Designing an antibody against a DUF1801 protein from Methanococcoides

Our target was a DUF1801 domain-containing protein from the archaeon Methanococcoides, possibly just one domain of it. The site ran along a helix, through a proline-bearing loop and onto a strand.

Here is the target: MEDEKQNIFNGLRFILSSYVPPLSVKIDESRRYDIYGTKPVQIGRTKKKDMFFAFIIIQKYHVGFYFSPIYTHKDRFDDATEELLHLLKGKSCFHIKRFNAAVFEDIRQLMDKGIKIYEEEGWV

And here is the starting antibody Fv: VH: QVQLVQSGAEVKKPGASVKVSCKASGYTFILYEDSWVRQAPGQGLEWMGVIITGFKARYAQKLQGRVTMTTDTSTSTAYMELRSLRSDDTAVYYCARLDPSGKVVWGQGTTVTVSS VL: DIQMTQSPSSLSASVGDRVTITCRASEDIYSVLSWYQQKPGKAPKLLIYAASKLQTGVPSRFSGSGSGTDFTLTISSLQPEDFATYYCQQRYSYRTFGQGTKLEIK

Backbone model:
């Protein structure tokens, strides 16, 4: 269980890290990896140094993949597969329990779309 | 036990190109990250770039345009090609691999000498 | 590109000494910094990742601290095998090594 979660995490980290640049890394640890946009963002009255993009974390029963673009731009993800959507718990977290090449390819496609969205918004 | 074996030493003239290989023996993963790092004589480590299997390589800014990194997953081999060589490219070139088990393995280094 | 500056460039110390080596980033890299040890003719070895976390198999006399732009590697009691060159590396954006700190026996 822990060995498989570590393999899942390391595989996802490879995928996420291939988008750095243009993203940047704020946490890079054996059980957590956080990536952000690189440009200042204004949301209402709140100014942010950069916009959160995604993180992965080893949790008790799964590896969590938190993916901001599916929350901020939900309508851009209507074409997600049913298999991928079954992993989605809540607004932006996917629960991944098995090392699965098809799921990793689906996540790669999410990342490709997410990075384009952030480019369009000027957040990277 | 997994080892990365790099191609042998090379002597080149200015303006030429060099291609260094880095092969893992007995290796079964197809998702992995290869980094290339060089070290000029008496100098520090210089990161050159990284490639993850299936993804575009990322290069150090000062080398952009002169370097190409590729992988061949069927032979578990990474390649680094440096073009338009100059005398200050004389260095030992290392590859390093990170795989899904979390293990990092380094190659033995390849000496490249650029002299007229 | 992010510049990483180490201090000192070299130092001499005796077995049993406490040694500190510093690394400064040209911009905020949070805690996304690693420390490496390299002995002559050998590939580098990872000691510390995430600024303060000890890599498996590395002796507890090694420790790291800092965040943001200023980072420190400490060896609490030097052993004969610790004489080497030490490098920091940021992994926040791209990957940049510091210029190195050579630790020599006195």
């Amino acid at each position: 269980m822990e060995d498989e979660k570590q393999n899942i995490f390391n595989g996802l980290r490879f995928i996420l890290s291939s988008y750095v640049p243009p993203l940047s890394v704020k946490i890079d640890e054996s059980r957590r990896y956080d990536i952000y946009g690189t440009k200042p963002v204004q949301i209402g009255r709140t100014k942010k140094k950069d916009m959160f993009f995604a993180f992965i974390i080893i949790q008790k029963y799964h590896v969590g993949f938190y993916f901001s673009p599916i929350y901020t731009h939900k309508d851009r993800f209507d074409d997600a597969t049913e298999e991928l959507l079954h992993l989605l718990k809540g607004k932006s977290c996917f629960h991944i329990k098995r090392f699965n090449a098809a799921v990793f390819e689906d996540i790669r496609q999410l990342m490709d779309k997410g990075i384009k969205i952030y480019e369009e918004e000027g957040w990277v | 036990q997994v080892q990365l074996v790099q191609s042998g030493a090379e002597v080149k003239k200015p303006g030429a190109s060099v291609k260094v290989s880095c092969k893992a023996s007995g290796y079964t993963f197809i998702l992995y990250e290869d980094s290339w790092v060089r070290q000029a004589p008496g100098q520090g480590l210089e990161w050159m770039g990284v490639i993850i299997t299936g993804f575009k390589a990322r290069y150090a800014q000062k080398l952009q345009g002169r370097v190409t990194m590729t992988t061949d997953t069927s032979t578990s081999t990474a390649y680094m090609e440096l073009r338009s060589l100059r005398s200050d490219d004389t260095a030992v070139y290392y590859c390093a691999r990170l795989d899904p088990s979390g293990k990092v393995v380094w190659g033995q280094g390849t000496t490249v000498t650029v002299s007229s | 590109d992010i510049q990483m500056t180490q201090s000192p460039s070299s130092l001499s110390a005796s077995v049993g000494d406490r040694v500190t080596i510093t690394c400064r980033a040209s911009e905020d890299i949070y805690s996304v910094l690693s420390w490496y040890q390299q002995k002559p003719g050998k590939a580098p070895k990872l000691l510390i990742y995430a600024a303060s976390k000890l890599q498996t198999g590395v002796p507890s006399r090694f420790s790291g601290s800092g965040s943001g732009t200023d980072f420190t590697l400490t060896i609490s009691s030097l052993q004969p095998e610790d004489f080497a060159t030490y490098y920091c590396q940021q992994r926040y954006s791209y990957r940049t090594f510091g210029q190195g700190t050579k630790l020599e026996i006195k």

Every structure and every effect on binding here was a computer prediction, and none was measured. Numbering runs sequentially along each chain, and residues without a heavy-chain or light-chain label belong to the target.

At the start, heavy-chain Leu31, Glu33, Ile52, Leu98 and Pro100 surrounded Phe14 on the helix. Heavy-chain Phe55 lay against Ile15, Ser18, Tyr19 and Arg108. Light-chain Tyr94 met Pro21 in the loop, while light-chain Tyr30, Val32 and Tyr92 covered the strand from Ser24 to Lys26.

We began with heavy-chain Leu31Trp/Pro100Asn plus light-chain Val32Phe, and predicted binding fell sharply. The original side chains had rested on Phe14 in the heavy chain's case, and on Val25 and Lys26 in the light chain's. The mutant could not be placed reliably on the target. Crowding was possible, but no single substitution could be blamed.

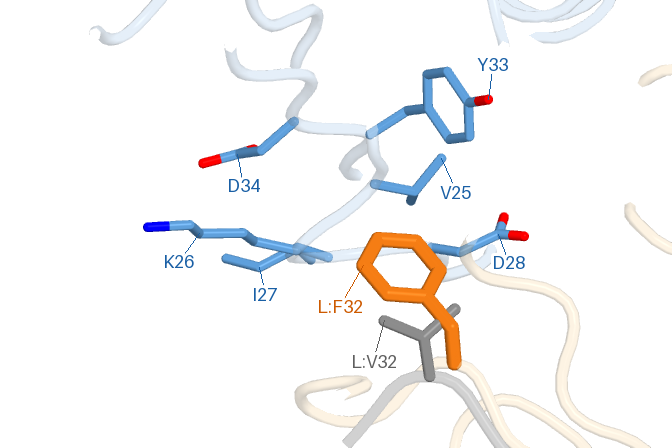
Light-chain Val32Phe overlaid on the earlier pose near target Val25 and Lys26, with the old side chain gray, the new one orange and the target blue. Dashes in these pictures mark polar contacts in a single prediction; only those that persist from model to model count as bonds in the text.

For heavy-chain Glu33Thr, the computed verdict was a badly impaired binder. The glutamate had leaned on Phe14, and with threonine no trustworthy pose emerged. Perhaps this version of the interface needed the longer side chain's reach.

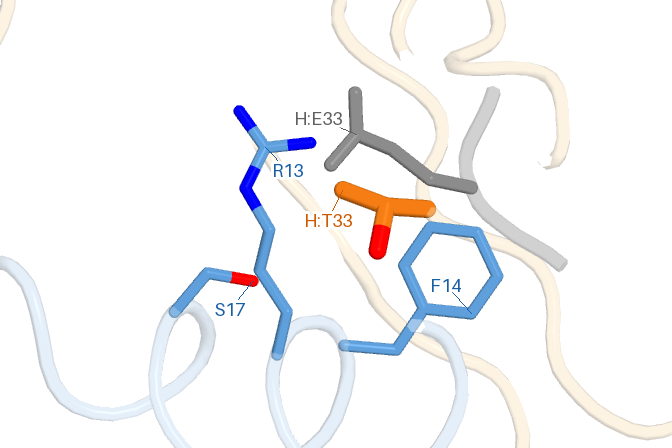
Heavy-chain Glu33Thr with target Arg13, Phe14 and Ser17.

Relative to the starting design, light-chain Tyr94Trp greatly strengthened the predicted association, and the mutant became the best design so far. Both rings sat on Pro21, and proline stacks well against aromatic faces. Elsewhere, heavy-chain Leu31 reached Phe104 and heavy-chain Pro100 reached Asn7 and Phe99, while heavy-chain Ile52 left Ser18. The benefit may therefore have come partly from how the whole antibody settled.

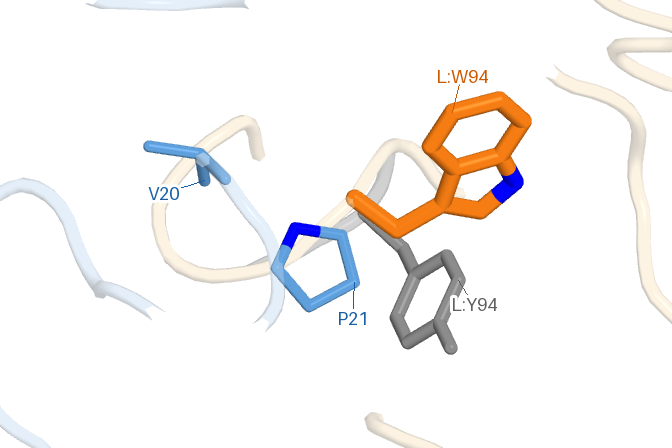
Light-chain Tyr94Trp with target Val20 and Pro21.

With heavy-chain Ser101Phe added, the antibody was expected to bind much less strongly. The serine, in CDR-H3, had only grazed Gln6, Asn7 and Asn10. Phenylalanine pressed against Asn7, but neighboring heavy-chain Pro100 lost Asn7 and Phe99. A bulky ring apparently suited this polar edge poorly.

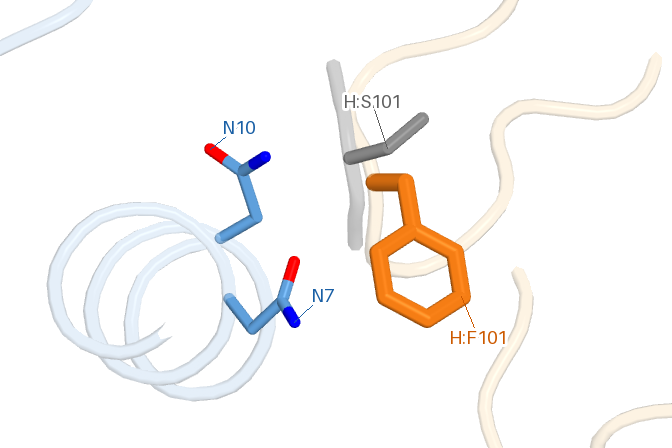
Heavy-chain Ser101Phe with target Asn7 and Asn10.

The predicted effect of heavy-chain Ile52Asn was beneficial, and we carried it forward alongside the tryptophan. In CDR-H2, isoleucine had offered Phe14 only a greasy surface. Asparagine kept that contact, leaned on Ser18, and hydrogen-bonded to Ser17, Ser18 and the Phe14 backbone. A small amide can both donate and accept hydrogen bonds, which probably suited this serine-lined face. Framework heavy-chain Trp47 also reached Pro21, although heavy-chain Glu33 and Leu98 came off Phe14.

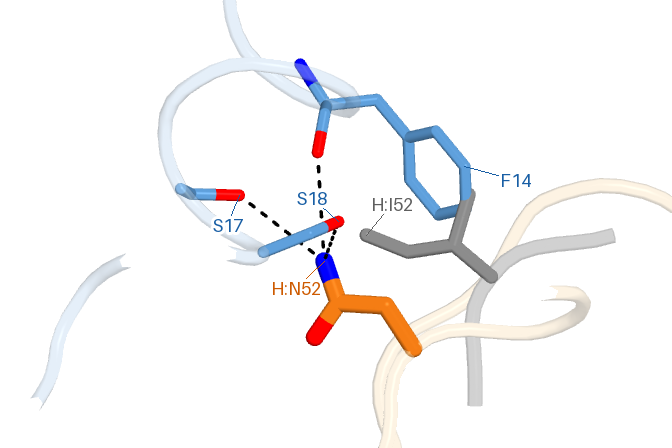
Heavy-chain Ile52Asn with target Phe14, Ser17 and Ser18.

For light-chain Ala50Val, the computed call was no real difference, so alanine stayed. It had scarcely reached the target's Asp28, whereas valine rested against it. Heavy-chain Asn52 meanwhile lost its bonds to Phe14 and Ser17, so any small gain may have been offset.

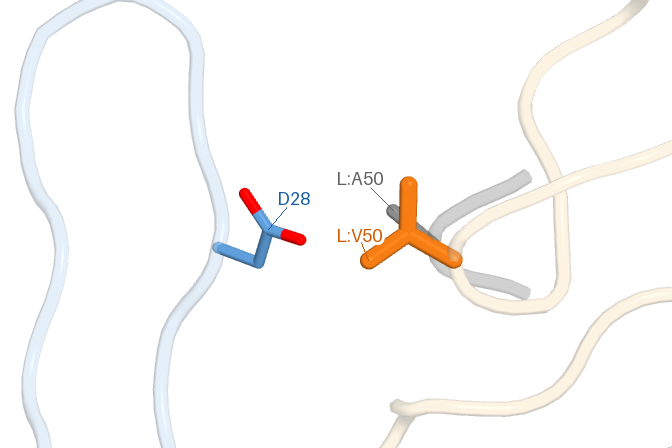
Light-chain Ala50Val with target Asp28.

With light-chain Asp28Tyr, predicted binding stayed about level, and we kept the aspartate. Its original salt bridge to Lys49 had already faded to a glancing contact, and tyrosine came no closer. Hydrogen bonds appeared from heavy-chain Pro100's backbone to Asn10 and from light-chain Tyr92 to Lys49, without evident benefit. The charge here seemed dispensable.

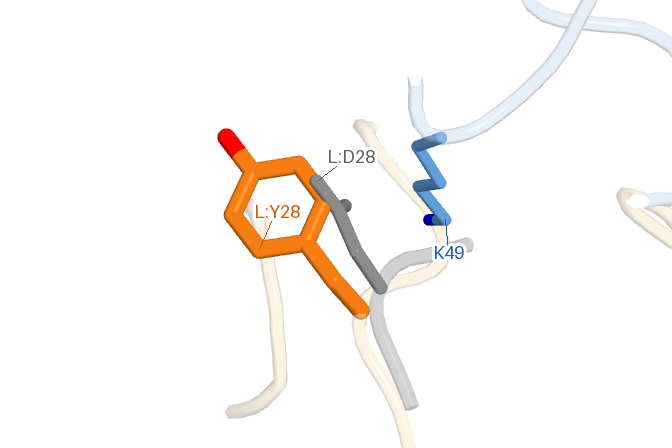
Light-chain Asp28Tyr with target Lys49.

The modelled verdict on light-chain Ala50Arg was an impaired binder. Unlike the small alanine, arginine lay against the target's Asp28 and hydrogen-bonded to its backbone, though it formed no salt bridge. Light-chain Val32 lost Val25 and Lys26, and heavy-chain Asn52 lost its bond to Phe14. This position seemed to have room for valine, while the long arginine disturbed nearby packing.

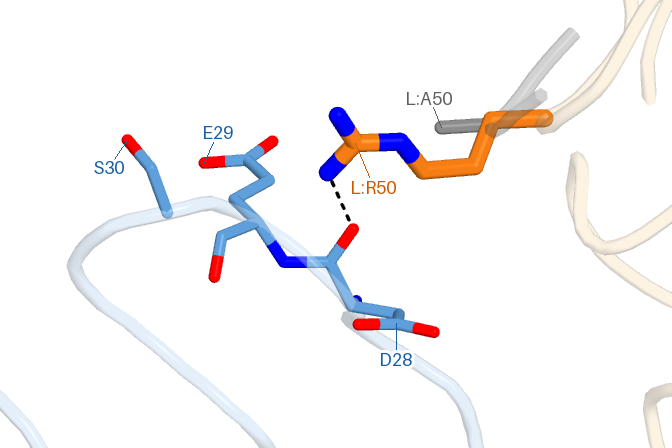
Light-chain Ala50Arg with target Asp28, Glu29 and Ser30.

Against the best design so far, light-chain Tyr92Ser left the predicted association essentially unchanged, and it was not adopted. Tyrosine had covered Ser24 and Val25 and hydrogen-bonded to Ser24. Serine gave that up, but preserved the backbone-to-backbone bond with Val25 and added its own bond to that backbone. The main-chain pairing may have mattered more than the ring.

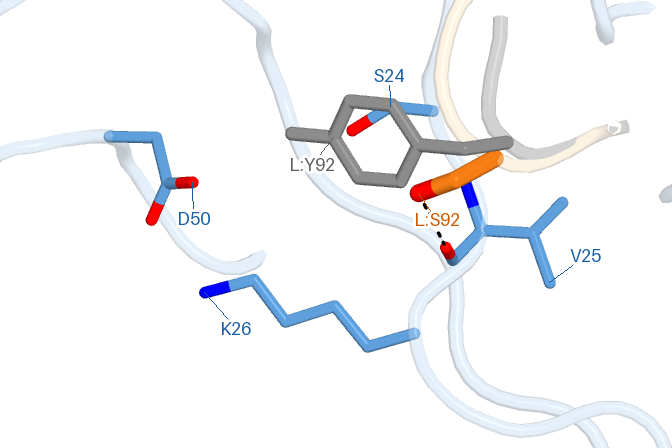
Light-chain Tyr92Ser with target Ser24, Val25, Lys26 and Asp50.

Given heavy-chain Val104Leu plus light-chain Arg91Leu/Trp94Tyr, the antibody was expected to bind about as strongly, so we kept none of them. Heavy-chain position 104 had no lasting target contact with either residue, and light-chain position 91 merely brushed Val25. The tyrosine held Pro21 but not Pro22, which tryptophan had by now reached, and heavy-chain Arg58 lost its bond to the Pro21 backbone. The separate effects could have been small, or could have cancelled.

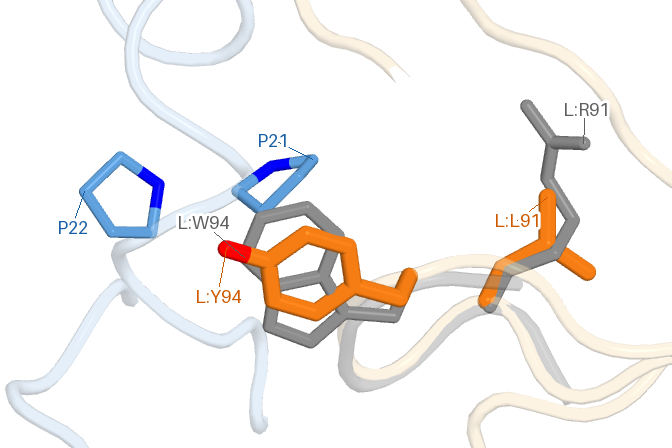
Light-chain Trp94Tyr and Arg91Leu with target Pro21 and Pro22.

The predicted effect of heavy-chain Leu31Val/Gly54Glu plus light-chain Arg91Lys was strongly detrimental. The valine kept Phe14 and added Phe99, and the glutamate retained glycine's backbone bond to Arg108. Where arginine had brushed Val25, the lysine formed a salt bridge with the target's Asp28 but sat near positively charged Arg13. The pose shifted, bringing light-chain Arg95 near Arg13 too and breaking heavy-chain Asn52's bonds to Phe14 and Ser17. Repulsion may have contributed, though the substitutions could not be separated.

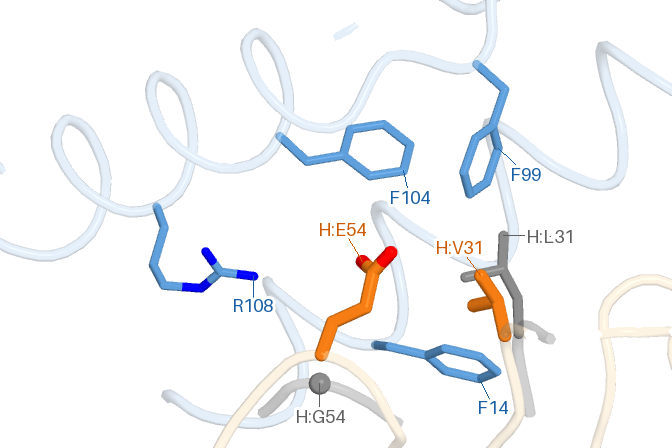
Heavy-chain Leu31Val and Gly54Glu with target Phe14, Phe99, Phe104 and Arg108, the old binder overlaid on the new pose.

For heavy-chain Asn52Leu, the computed call was much worse. Leucine is close to asparagine in size, but its side chain cannot hydrogen-bond, and only the Phe14 contact survived. The antibody moved, and heavy-chain Leu31, Trp47 and Gly54 lost Phe14, Pro21 and Arg108, respectively. This suggested that the amide had helped fix the antibody's position on the helix.

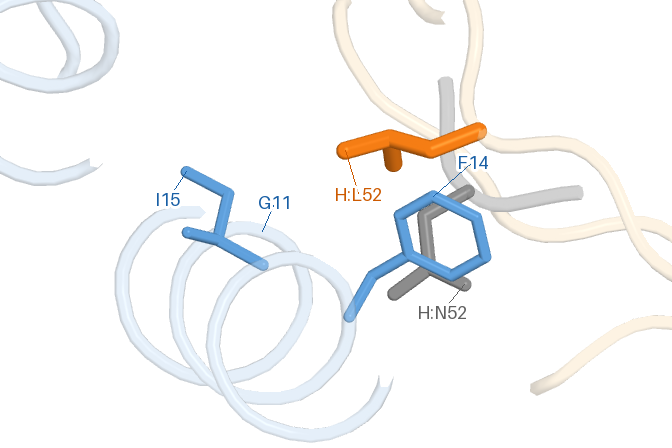
Heavy-chain Asn52Leu with target Gly11, Phe14 and Ile15, the old binder overlaid on the new pose.

With light-chain Trp94Ile, predicted binding went down. Isoleucine touched Pro21 but missed Pro22. Heavy-chain Trp47 and Arg58 also let go of Pro21, and light-chain Arg91 came near the like-charged Arg13. Since tyrosine had been tolerated in an earlier combination, the prolines seemed to prefer a flat aromatic face to a branched hydrocarbon.

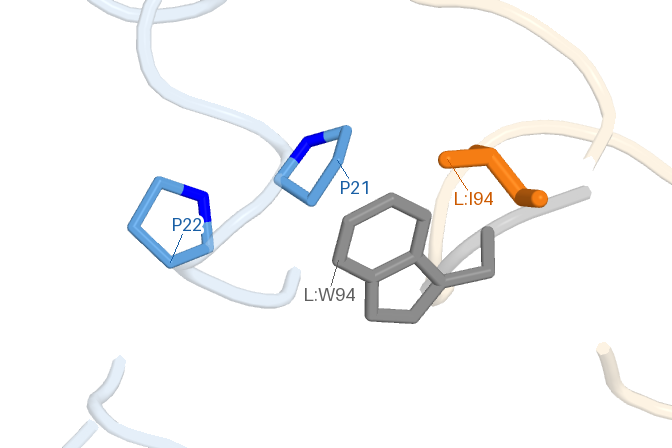
Light-chain Trp94Ile with target Pro21 and Pro22.

For heavy-chain Glu33Thr plus light-chain Arg91Leu/Trp94Tyr, the computed verdict was an improved binder, and this mutant became the best design so far. At heavy-chain position 33, a faint contact with Ser17 gave way to a faint one with Phe14. The leucine, like the arginine, only skimmed Val25. This time tyrosine covered both prolines, though heavy-chain Arg58 again lost its Pro21 bond.

These contacts did not explain the gain. The same light-chain pair had been neutral alongside heavy-chain Val104Leu, and the threonine alone had been very damaging in the starting design. Context evidently mattered, perhaps because the glutamate no longer supported Phe14 once heavy-chain Asn52 was present.

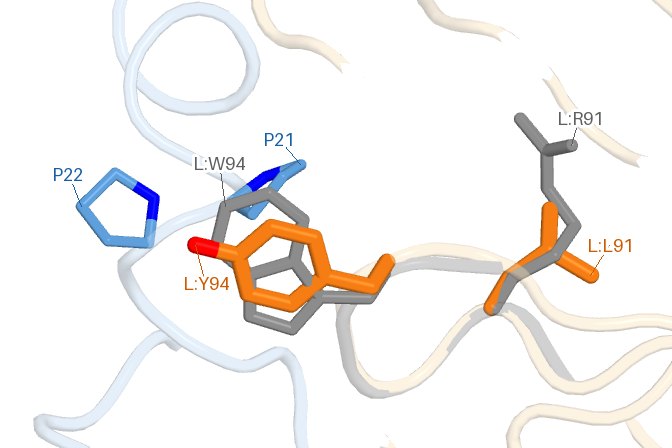
Light-chain Trp94Tyr and Arg91Leu with target Pro21 and Pro22.

Relative to that design, heavy-chain Asn52Val/Thr53Leu/Phe55Glu greatly weakened the predicted association. Valine touched Ser18 without asparagine's hydrogen bonds, and leucine lost threonine's slight contact with Phe14. Glutamate made a salt bridge with Arg108, but approached the like-charged Asp112 and abandoned phenylalanine's packing against Phe14, Ile15 and Ser18. The salt bridge apparently could not repay the combined losses.

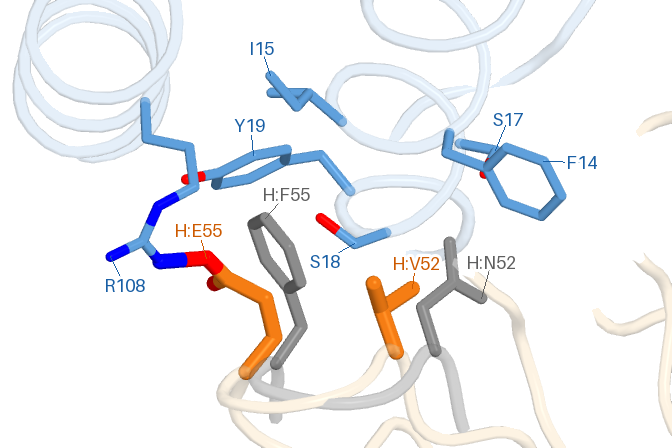
Heavy-chain Phe55Glu and Asn52Val with target Phe14, Ile15, Ser17, Ser18, Tyr19 and Arg108.

With heavy-chain Thr53Gly, the antibody was expected to bind less strongly. Neither residue did more than graze Phe14. However, heavy-chain Arg58 slid toward Pro21 and Pro22, giving up its packing on Ser18 and its bonds to the Ser17 and Val20 backbones. Glycine's flexibility may have loosened CDR-H2.

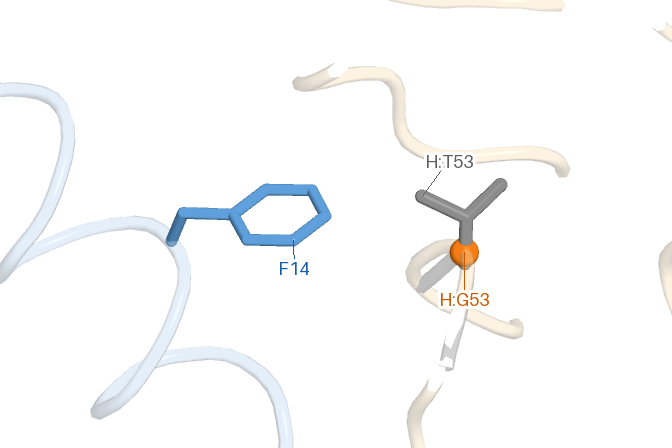
Heavy-chain Thr53Gly with target Phe14.

The predicted effect of heavy-chain Asn52Glu plus light-chain Val32Leu/Leu91Thr was severely detrimental. The original residues had bonded to the helix, packed against Val25 and Lys26, and brushed Val25, respectively. The mutant had no dependable pose. Burying a charge in asparagine's place was a plausible cause, but was not tested alone.

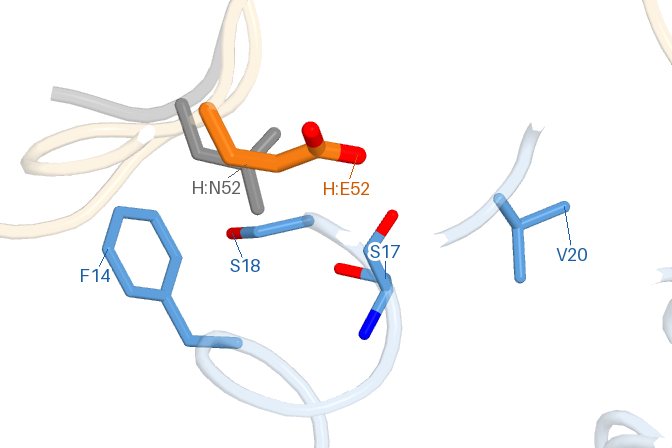
Heavy-chain Asn52Glu overlaid on the earlier pose with target Phe14, Ser17, Ser18 and Val20.

The best design overall therefore carried heavy-chain Glu33Thr/Ile52Asn and light-chain Arg91Leu, with light-chain position 94 back at tyrosine. It was predicted to bind far better than the start, with a confidently modelled interface.

Here is its sequence: VH: QVQLVQSGAEVKKPGASVKVSCKASGYTFILYTDSWVRQAPGQGLEWMGVINTGFKARYAQKLQGRVTMTTDTSTSTAYMELRSLRSDDTAVYYCARLDPSGKVVWGQGTTVTVSS VL: DIQMTQSPSSLSASVGDRVTITCRASEDIYSVLSWYQQKPGKAPKLLIYAASKLQTGVPSRFSGSGSGTDFTLTISSLQPEDFATYYCQQLYSYRTFGQGTKLEIK

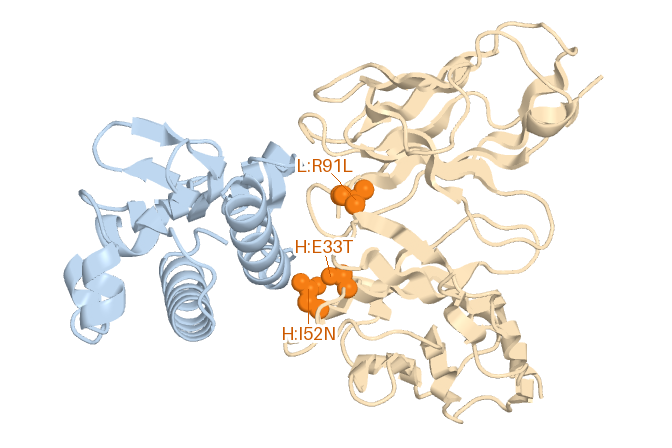
The final complex, with the target pale blue, the binder pale orange and the side chains that differ from the start as orange spheres.

So what did this target want? On the helix, the predictions favored a small, neutral hydrogen-bonding side chain, asparagine, at heavy-chain position 52. Around it, hydrophobic heavy-chain Leu31 and Phe55 covered Phe14, and heavy-chain Arg58 bonded to the target's backbone, supported, it seemed, by heavy-chain Thr53. On the proline loop, they favored an aromatic ring at light-chain position 94, with heavy-chain Trp47 also on Pro21. Along the strand, the best design kept light-chain Tyr30 and Val32 against Lys26 and a backbone bond from light-chain position 92 to Val25, where either tyrosine or serine served.

The predictions disfavored a purely greasy side chain at heavy-chain position 52, glycine at heavy-chain 53, a bulky ring at heavy-chain 101, arginine at light-chain 50 and, more tentatively, positive charge near Arg13. They favored heavy-chain Thr33 and light-chain Leu91 only as part of a combination, so those choices should be reassessed in any other background.